Q: The target is a bacterial DUF4198 domain-containing protein, with this sequence: MKARLLAALLGAFVAASAHAHHSFAMFDSENQIRLVGKVVEYTWQNPHVYIELEARDPRDPKGKPQYWSIECANPGILNRLGWKFNMIKKNDQITIVVAPLRTKEPGALLKQIKLPDGRVFGNGGPAGPPNISIEDGKKLTGAKL

The starting design is a 63-residue helical minibinder: MSLEEKFVEFMRRMAKYRGEEDYEKILKEFLEKNLEKLKKTSSRMGRALLFAKYYKEKKKKQQ

Here is the predicted structure of the unmutated complex.
């Protein structure tokens, strides 16, 4: 009886979440990847900033570059982390660490970004930390935890 | 530019990198048939995933 009520409440929350926003569960935070590529678009807006990136999938090294949609935090969070609305420009070459979509579509949640001038920024908030090095893609010490 | 137009532009850029000829045609069909779902979805990533499912189903029926 209590379990059926809880399941119904959870079902209602899941349906409402699908109406308004997808959850971070769609991103594979355990198997992060390092993307190196060229910025196609940088969209500074609520509720999420987006970076669109042309990059090869490191999990398919013989494949063609793909078009990635990279979800970032909202502008407010990013501003507090030192991001600026004009920090990234079309055609910038950047390196990022991301949690890719579990569906294998070329989309991901940003963990960390390195700009052409070498500065490194986080995504903050519920995104969580990187578990691989932005410099070489190797697992970070303790990241297995 | 409307939400629908912004989503179409994003998906057209994605289609260019995928190299699939009928992607834009199927996208137009998707938009016409699923507008209510898209309005209820607040995430660009969520809308893209809905379309990816539609596209796969459409390709199965065509073949």
């Amino acid at each position: 009886m209590k379990a059926r009520l809880l399941a119904a409440l959870l079902g209602a929350f899941v349906a409402a979440s699908a109406h308004a926003h997808h959850s971070f569960a769609m991103f594979d935070s355990e198997n992060q990847i390092r993307l190196v590529g060229k910025v196609v678009e940088y969209t500074w807006q609520n509720p999420h900033v987006y970076i669109e990136l042309e990059a090869r999938d490191p999990r398919d090294p013989k494949g063609k570059p793909q078009y990635w949609s990279i979800e970032c935090a909202n502008p407010g969070i990013l501003n507090r982390l030192g991001w600026k609305f004009n920090m990234i420009k079309k055609n910038d070459q950047i390196t990022i660490v991301v949690a890719p979509l579990r569906t294998k579509e070329p989309g991901a949640l940003l963990k960390q970004i390195k700009l052409p001038d070498g500065r490194v920024f986080g995504n903050g908030g519920p995104a969580g930390p990187p578990n691989i090095s932005i410099e070489d893609g190797k697992k970070l010490t303790g990241a297995k935890l | 530019m409307s939400l629908e137009e912004k989503f179409v532009e994003f998906m057209r850029r994605m289609a260019k990198y995928r190299g699939e000829e009928d992607y834009e045609k199927i996208l137009k069909e998707f938009l016409e048939k699923n507008l209510e779902k898209l309005k209820k979805t607040s995430s660009r990533m969520g809308r893209a995933l809905l379309f990816a499912k539609y596209y796969k189903e459409k390709k199965k029926k065509q073949q």

Where do they meet?

A: Binder helices 1 and 3 lie against the target's strands and nearby loops. That surface mixes acidic residues (E41, E52, E54, E71, E105) with aromatic and nonpolar ones (F27, Y50, Y67, L101). All structures and binding changes here are computed predictions, not observations.

Q: Is the binder worse after S42T?

A: No, it is predicted to bind about the same. This residue, in the loop before helix 3, grazes target H19 as serine and target P47 as threonine. Binder Y17 loses contact with target Q66, at little apparent cost. The starting design remains the current lead.

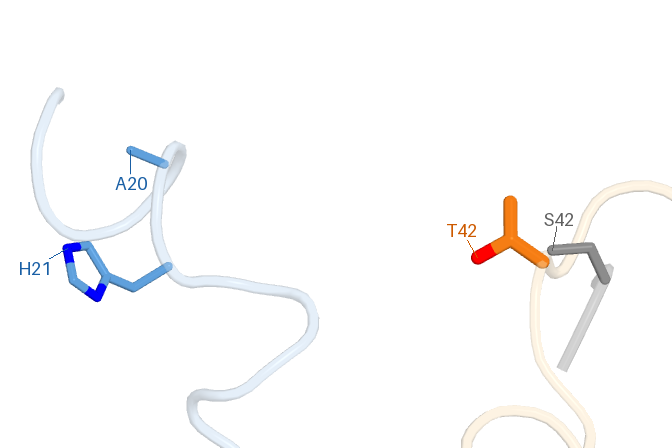
S42T beside target A20 and H21, with the old side chain gray, the new one orange and target residues blue. Throughout, dashed lines are the polar contacts of just the one model drawn; the text goes by what most predictions agree on, which may be fewer bonds.

Q: Explain what R44K does to binding.

A: It impairs predicted binding. The arginine on helix 3 rests against target Y50, forms a salt bridge with E52 and hydrogen-bonds to S69. Lysine keeps the charge, but the mutant cannot be placed reliably on the target, so the cause is uncertain. R44 stays.

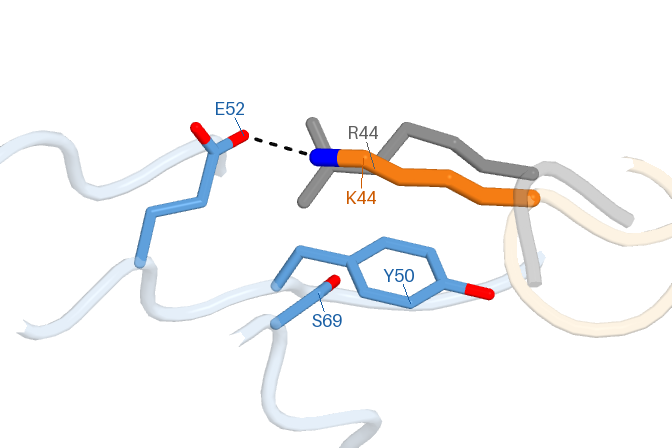
R44K with target Y50, E52 and S69.

Q: Would A48F be worth keeping?

A: Yes, predicted binding improves greatly. The alanine on helix 3 makes no steady contact, whereas phenylalanine reaches target L101, E105 and P106, probably burying surface that a methyl group leaves uncovered. The binder shifts, and its L3, Y17 and L49 gain target P47, P65 and T103 respectively, though L49 leaves E105. This mutant becomes the current lead.

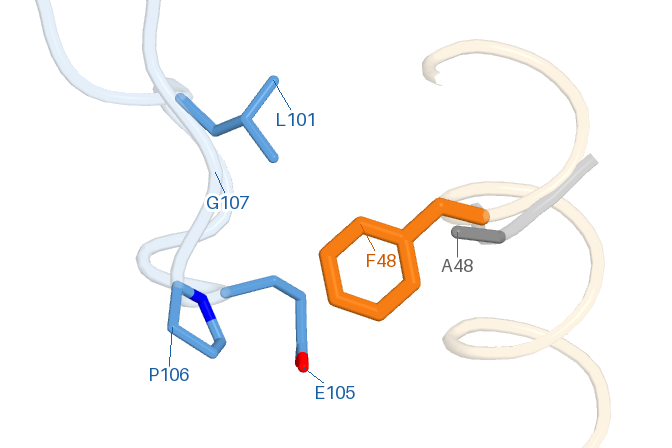
A48F with target L101, E105, P106 and G107.

Q: Does the R44Q mutant hold onto the target as well as the current lead?

A: Yes, about as well, by prediction. Glutamine still lies against target Y50 but gives up the salt bridge to E52 and the hydrogen bond to S69. Those links therefore seem dispensable in this design. With no gain, the change is not kept.

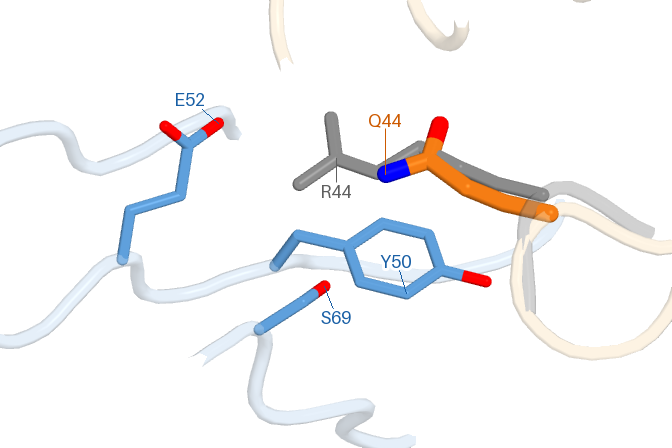
R44Q with target Y50, E52 and S69.

Q: Is K56L an upgrade or a downgrade?

A: A large predicted downgrade. In the current lead, this lysine late in helix 3 forms a salt bridge with target E105. Leucine finds no steady partner, and the binder shifts. The charge pair probably helps anchor that end of the helix, so K56 stays.

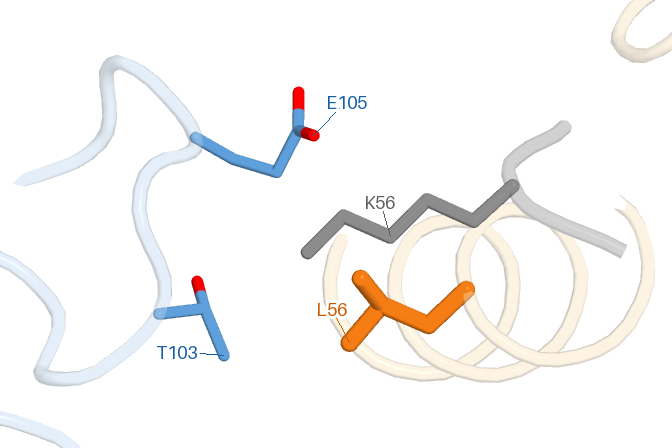
K56L with target T103 and E105.

Q: Is the binder worse after M14F and Y17Q together?

A: Yes, its predicted binding is far worse. On helix 1, F14 keeps methionine's contact with target Y67 and adds P106. Q17 keeps Y67 and a hydrogen bond to the P65 backbone, but lacks tyrosine's hydrogen bond to E54 and its packing against E54, P65 and Q66. The binder shifts, losing contact with target P47 and E41. The missing ring is a plausible cause, but the two changes cannot be separated. Both are dropped.

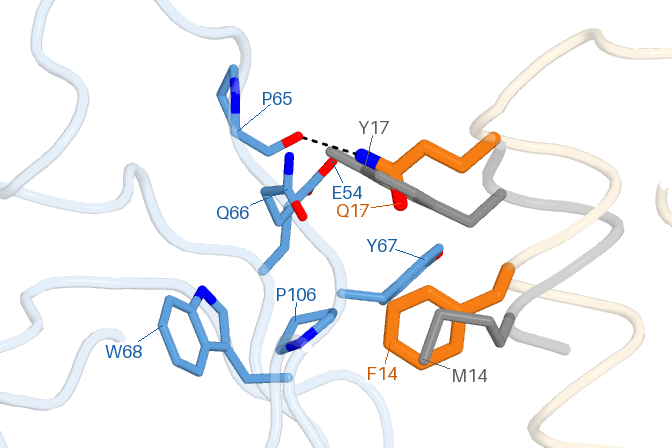
M14F and Y17Q with target E54, P65, Q66, Y67 and P106.

Q: Explain what K16E does to binding.

A: It leaves predicted binding essentially unchanged. Neither side chain at this helix 1 position steadily touches the target, which probably explains why reversing the charge is tolerated. The current lead stands.

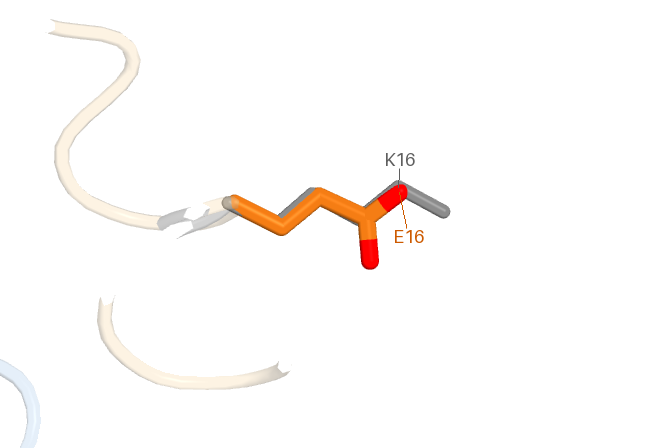
K16E, with the old binder laid onto the new pose and no target residue near enough to draw.

Q: Would R44F be worth keeping?

A: No, predicted binding declines sharply. Phenylalanine keeps target Y50 but loses the links to E52 and S69, and binder L3 leaves target P47. Glutamine loses the same two links harmlessly, so the likelier problem is a rigid, nonpolar ring in a partly polar spot.

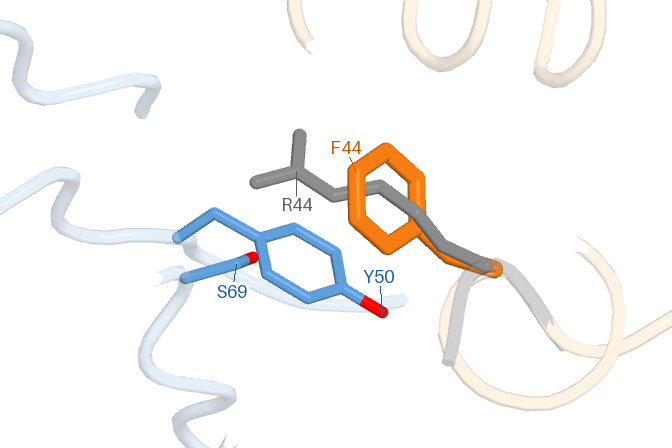
R44F with target Y50 and S69, the old binder laid onto the new pose.

Q: With L38I and R47Q, does the binder hold on as well as before?

A: Yes, and it is predicted to hold better. Neither position, on helices 2 and 3 respectively, steadily touches the target before or after. The backbone of binder M45 gains a hydrogen bond to target Y50, while binder L3 and L49 lose target P47 and T103. The effect may be indirect: the contacts do not clearly explain it, and neither change can take the credit alone. Both join A48F in the current lead.

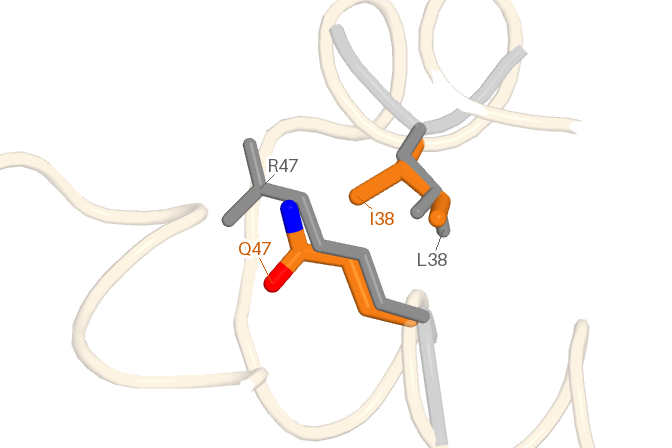
L38I and R47Q, with no target residue near enough to draw.

Q: On this new background, is S42T an upgrade or a downgrade?

A: Neither; it is a predicted sideways move. Serine has no steady contact here, and threonine only brushes target H19. Binder K6 gains a hydrogen bond to target Q45 without evident benefit, so S42 stays.

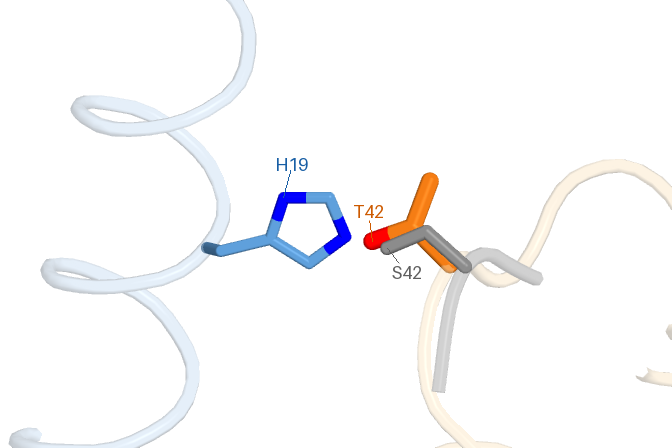
S42T with target H19.

Q: Is the binder worse after E32K?

A: No, predicted binding is about the same. Neither glutamate nor lysine at this helix 2 position steadily contacts the target, so the charge probably matters little. The change is not kept.

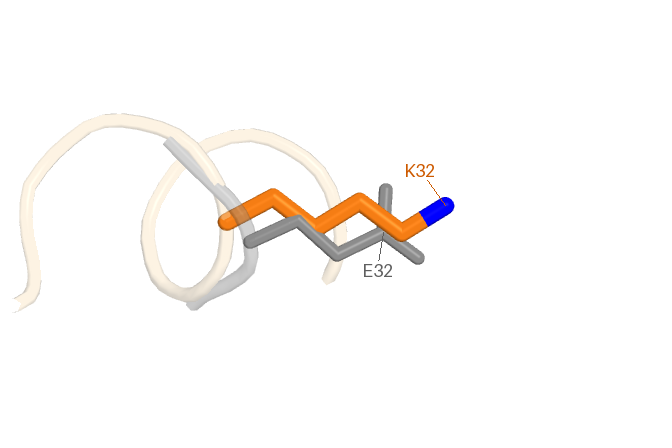
E32K, with no target residue near enough to draw.

Q: Explain what R13E does to binding.

A: It severely impairs predicted binding. The arginine on helix 1 lies against target E41 and Y67, hydrogen-bonds to Y67 and forms a salt bridge with E52. Glutamate keeps only the Y67 packing and is probably repelled by the two acids. Binder K6 and Y17 also lose target Q45 and P65, and new contacts, including a salt bridge from binder R18 to target E105, do not compensate. R13 stays.

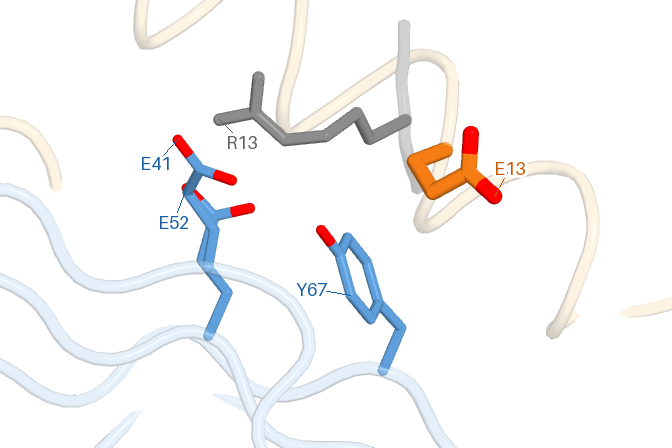
R13E with target E41, E52 and Y67.

Q: Would L49A be worth keeping?

A: No, predicted binding declines. The leucine on helix 3 nestles against target M26 and L101, which alanine seems too short to reach. Binder M45 also loses target M26 and its backbone hydrogen bond to Y50, suggesting that these neighbours form one hydrophobic cluster.

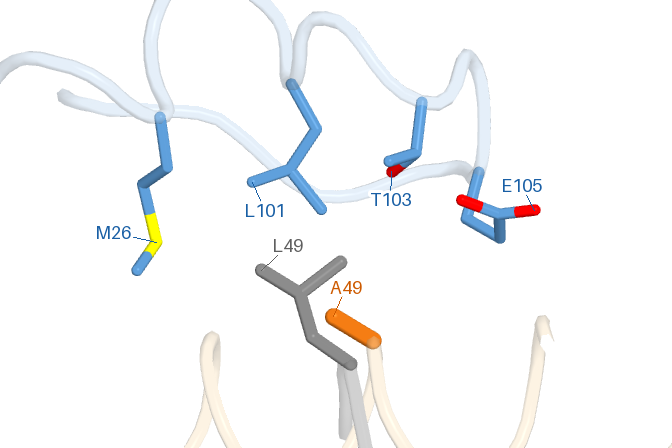
L49A with target M26, L101, T103 and E105.

Q: With R44Y and M45E, does the binder hold on as well as before?

A: No, it is predicted to hold far less well. Tyrosine keeps only target Y50. On helix 3, methionine touches target M26, F27, S69, L101 and G107, whereas glutamate retains just F27 and L101 and brings its negative charge near E71. Binder Y17 also loses its hydrogen bonds. Either the ring at 44 or the acid in a greasy patch could be responsible, and both are dropped.

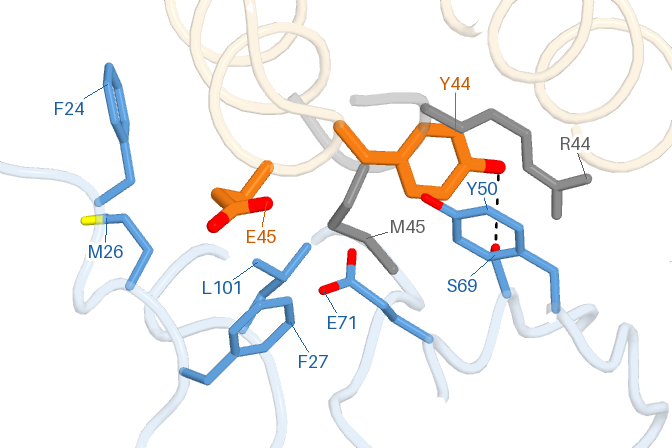
R44Y and M45E with target M26, F27, Y50, S69, E71 and L101.

Q: Is R13M with K56I an upgrade or a downgrade?

A: A large predicted downgrade. M13 has none of arginine's contacts, and I56 trades the salt bridge with target E105 for contact with M26. The binder shifts, its F10 leaving target E52 and Y67 for P106. Losing both positive charges probably unmoors it, consistent with the single changes at these positions, though their shares are unknown. Neither is kept.

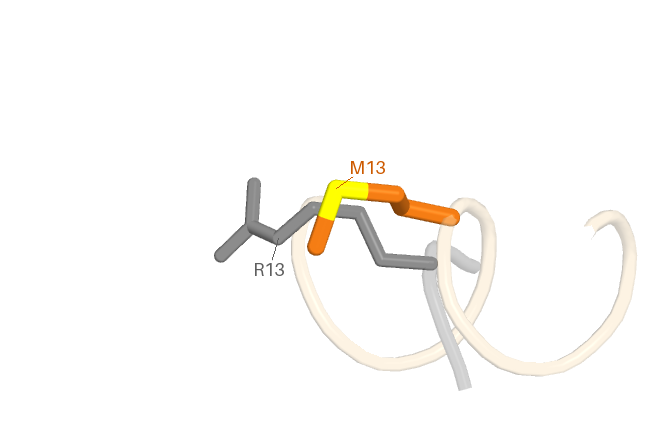
R13M, with the old binder laid onto the new pose and no target residue near enough to draw.

Q: Is the binder worse after S43E?

A: Yes, it is predicted to bind worse. This loop serine only grazes target E71, but glutamate puts a like charge beside it. Binder Y17, R44 and M45 lose hydrogen bonds to target E54, S69 and Y50 respectively, perhaps because repulsion nudges the interface. S43 stays.

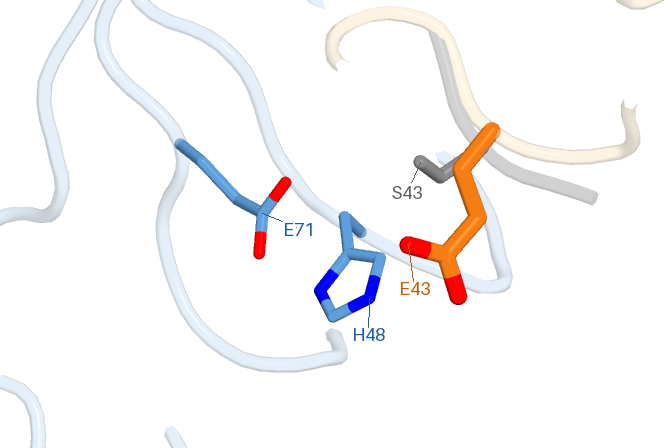
S43E with target H48 and E71.

Q: Which design is best overall?

A: The one carrying L38I, R47Q and A48F. It is predicted to bind far better than the start, with a confidently modelled interface: MSLEEKFVEFMRRMAKYRGEEDYEKILKEFLEKNLEKIKKTSSRMGQFLLFAKYYKEKKKKQQ

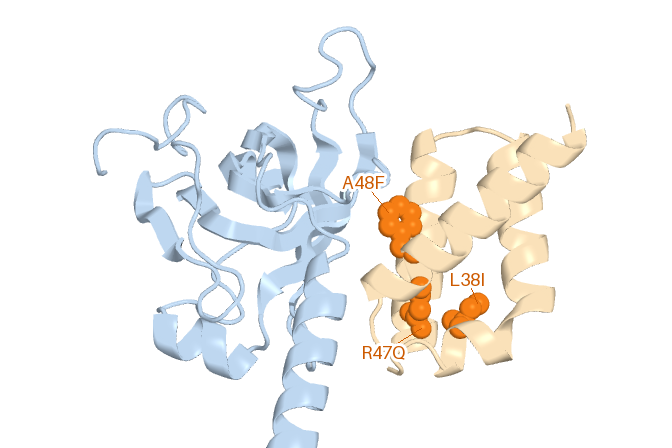
The final complex, with the target pale blue, the binder pale orange and side chains that differ from the start as orange spheres.

Q: What does this target want from a binder?

A: The predictions favor a hydrophobic centre flanked by positive charges. On helix 3, that means an aromatic F48 against target L101 and P106, with sizeable nonpolar M45 and L49 against target M26 and L101. Binder R13 and K56 pair with target E52 and E105. On helix 1, F10, M14 and Y17 cover target Y67, and Y17 also hydrogen-bonds to target E54, though none of the three is tested alone.

Position 44 accepts arginine or glutamine, while lysine fares worse with an uncertain pose. I38 and Q47 help as a pair, and positions 16, 32 and 42 tolerate the changes tried.

The predictions argue against rings at 44, shrinking L49, removing the positive charge at 13 or 56, and placing acids near the target's glutamates, as at 13, 43 and probably 45.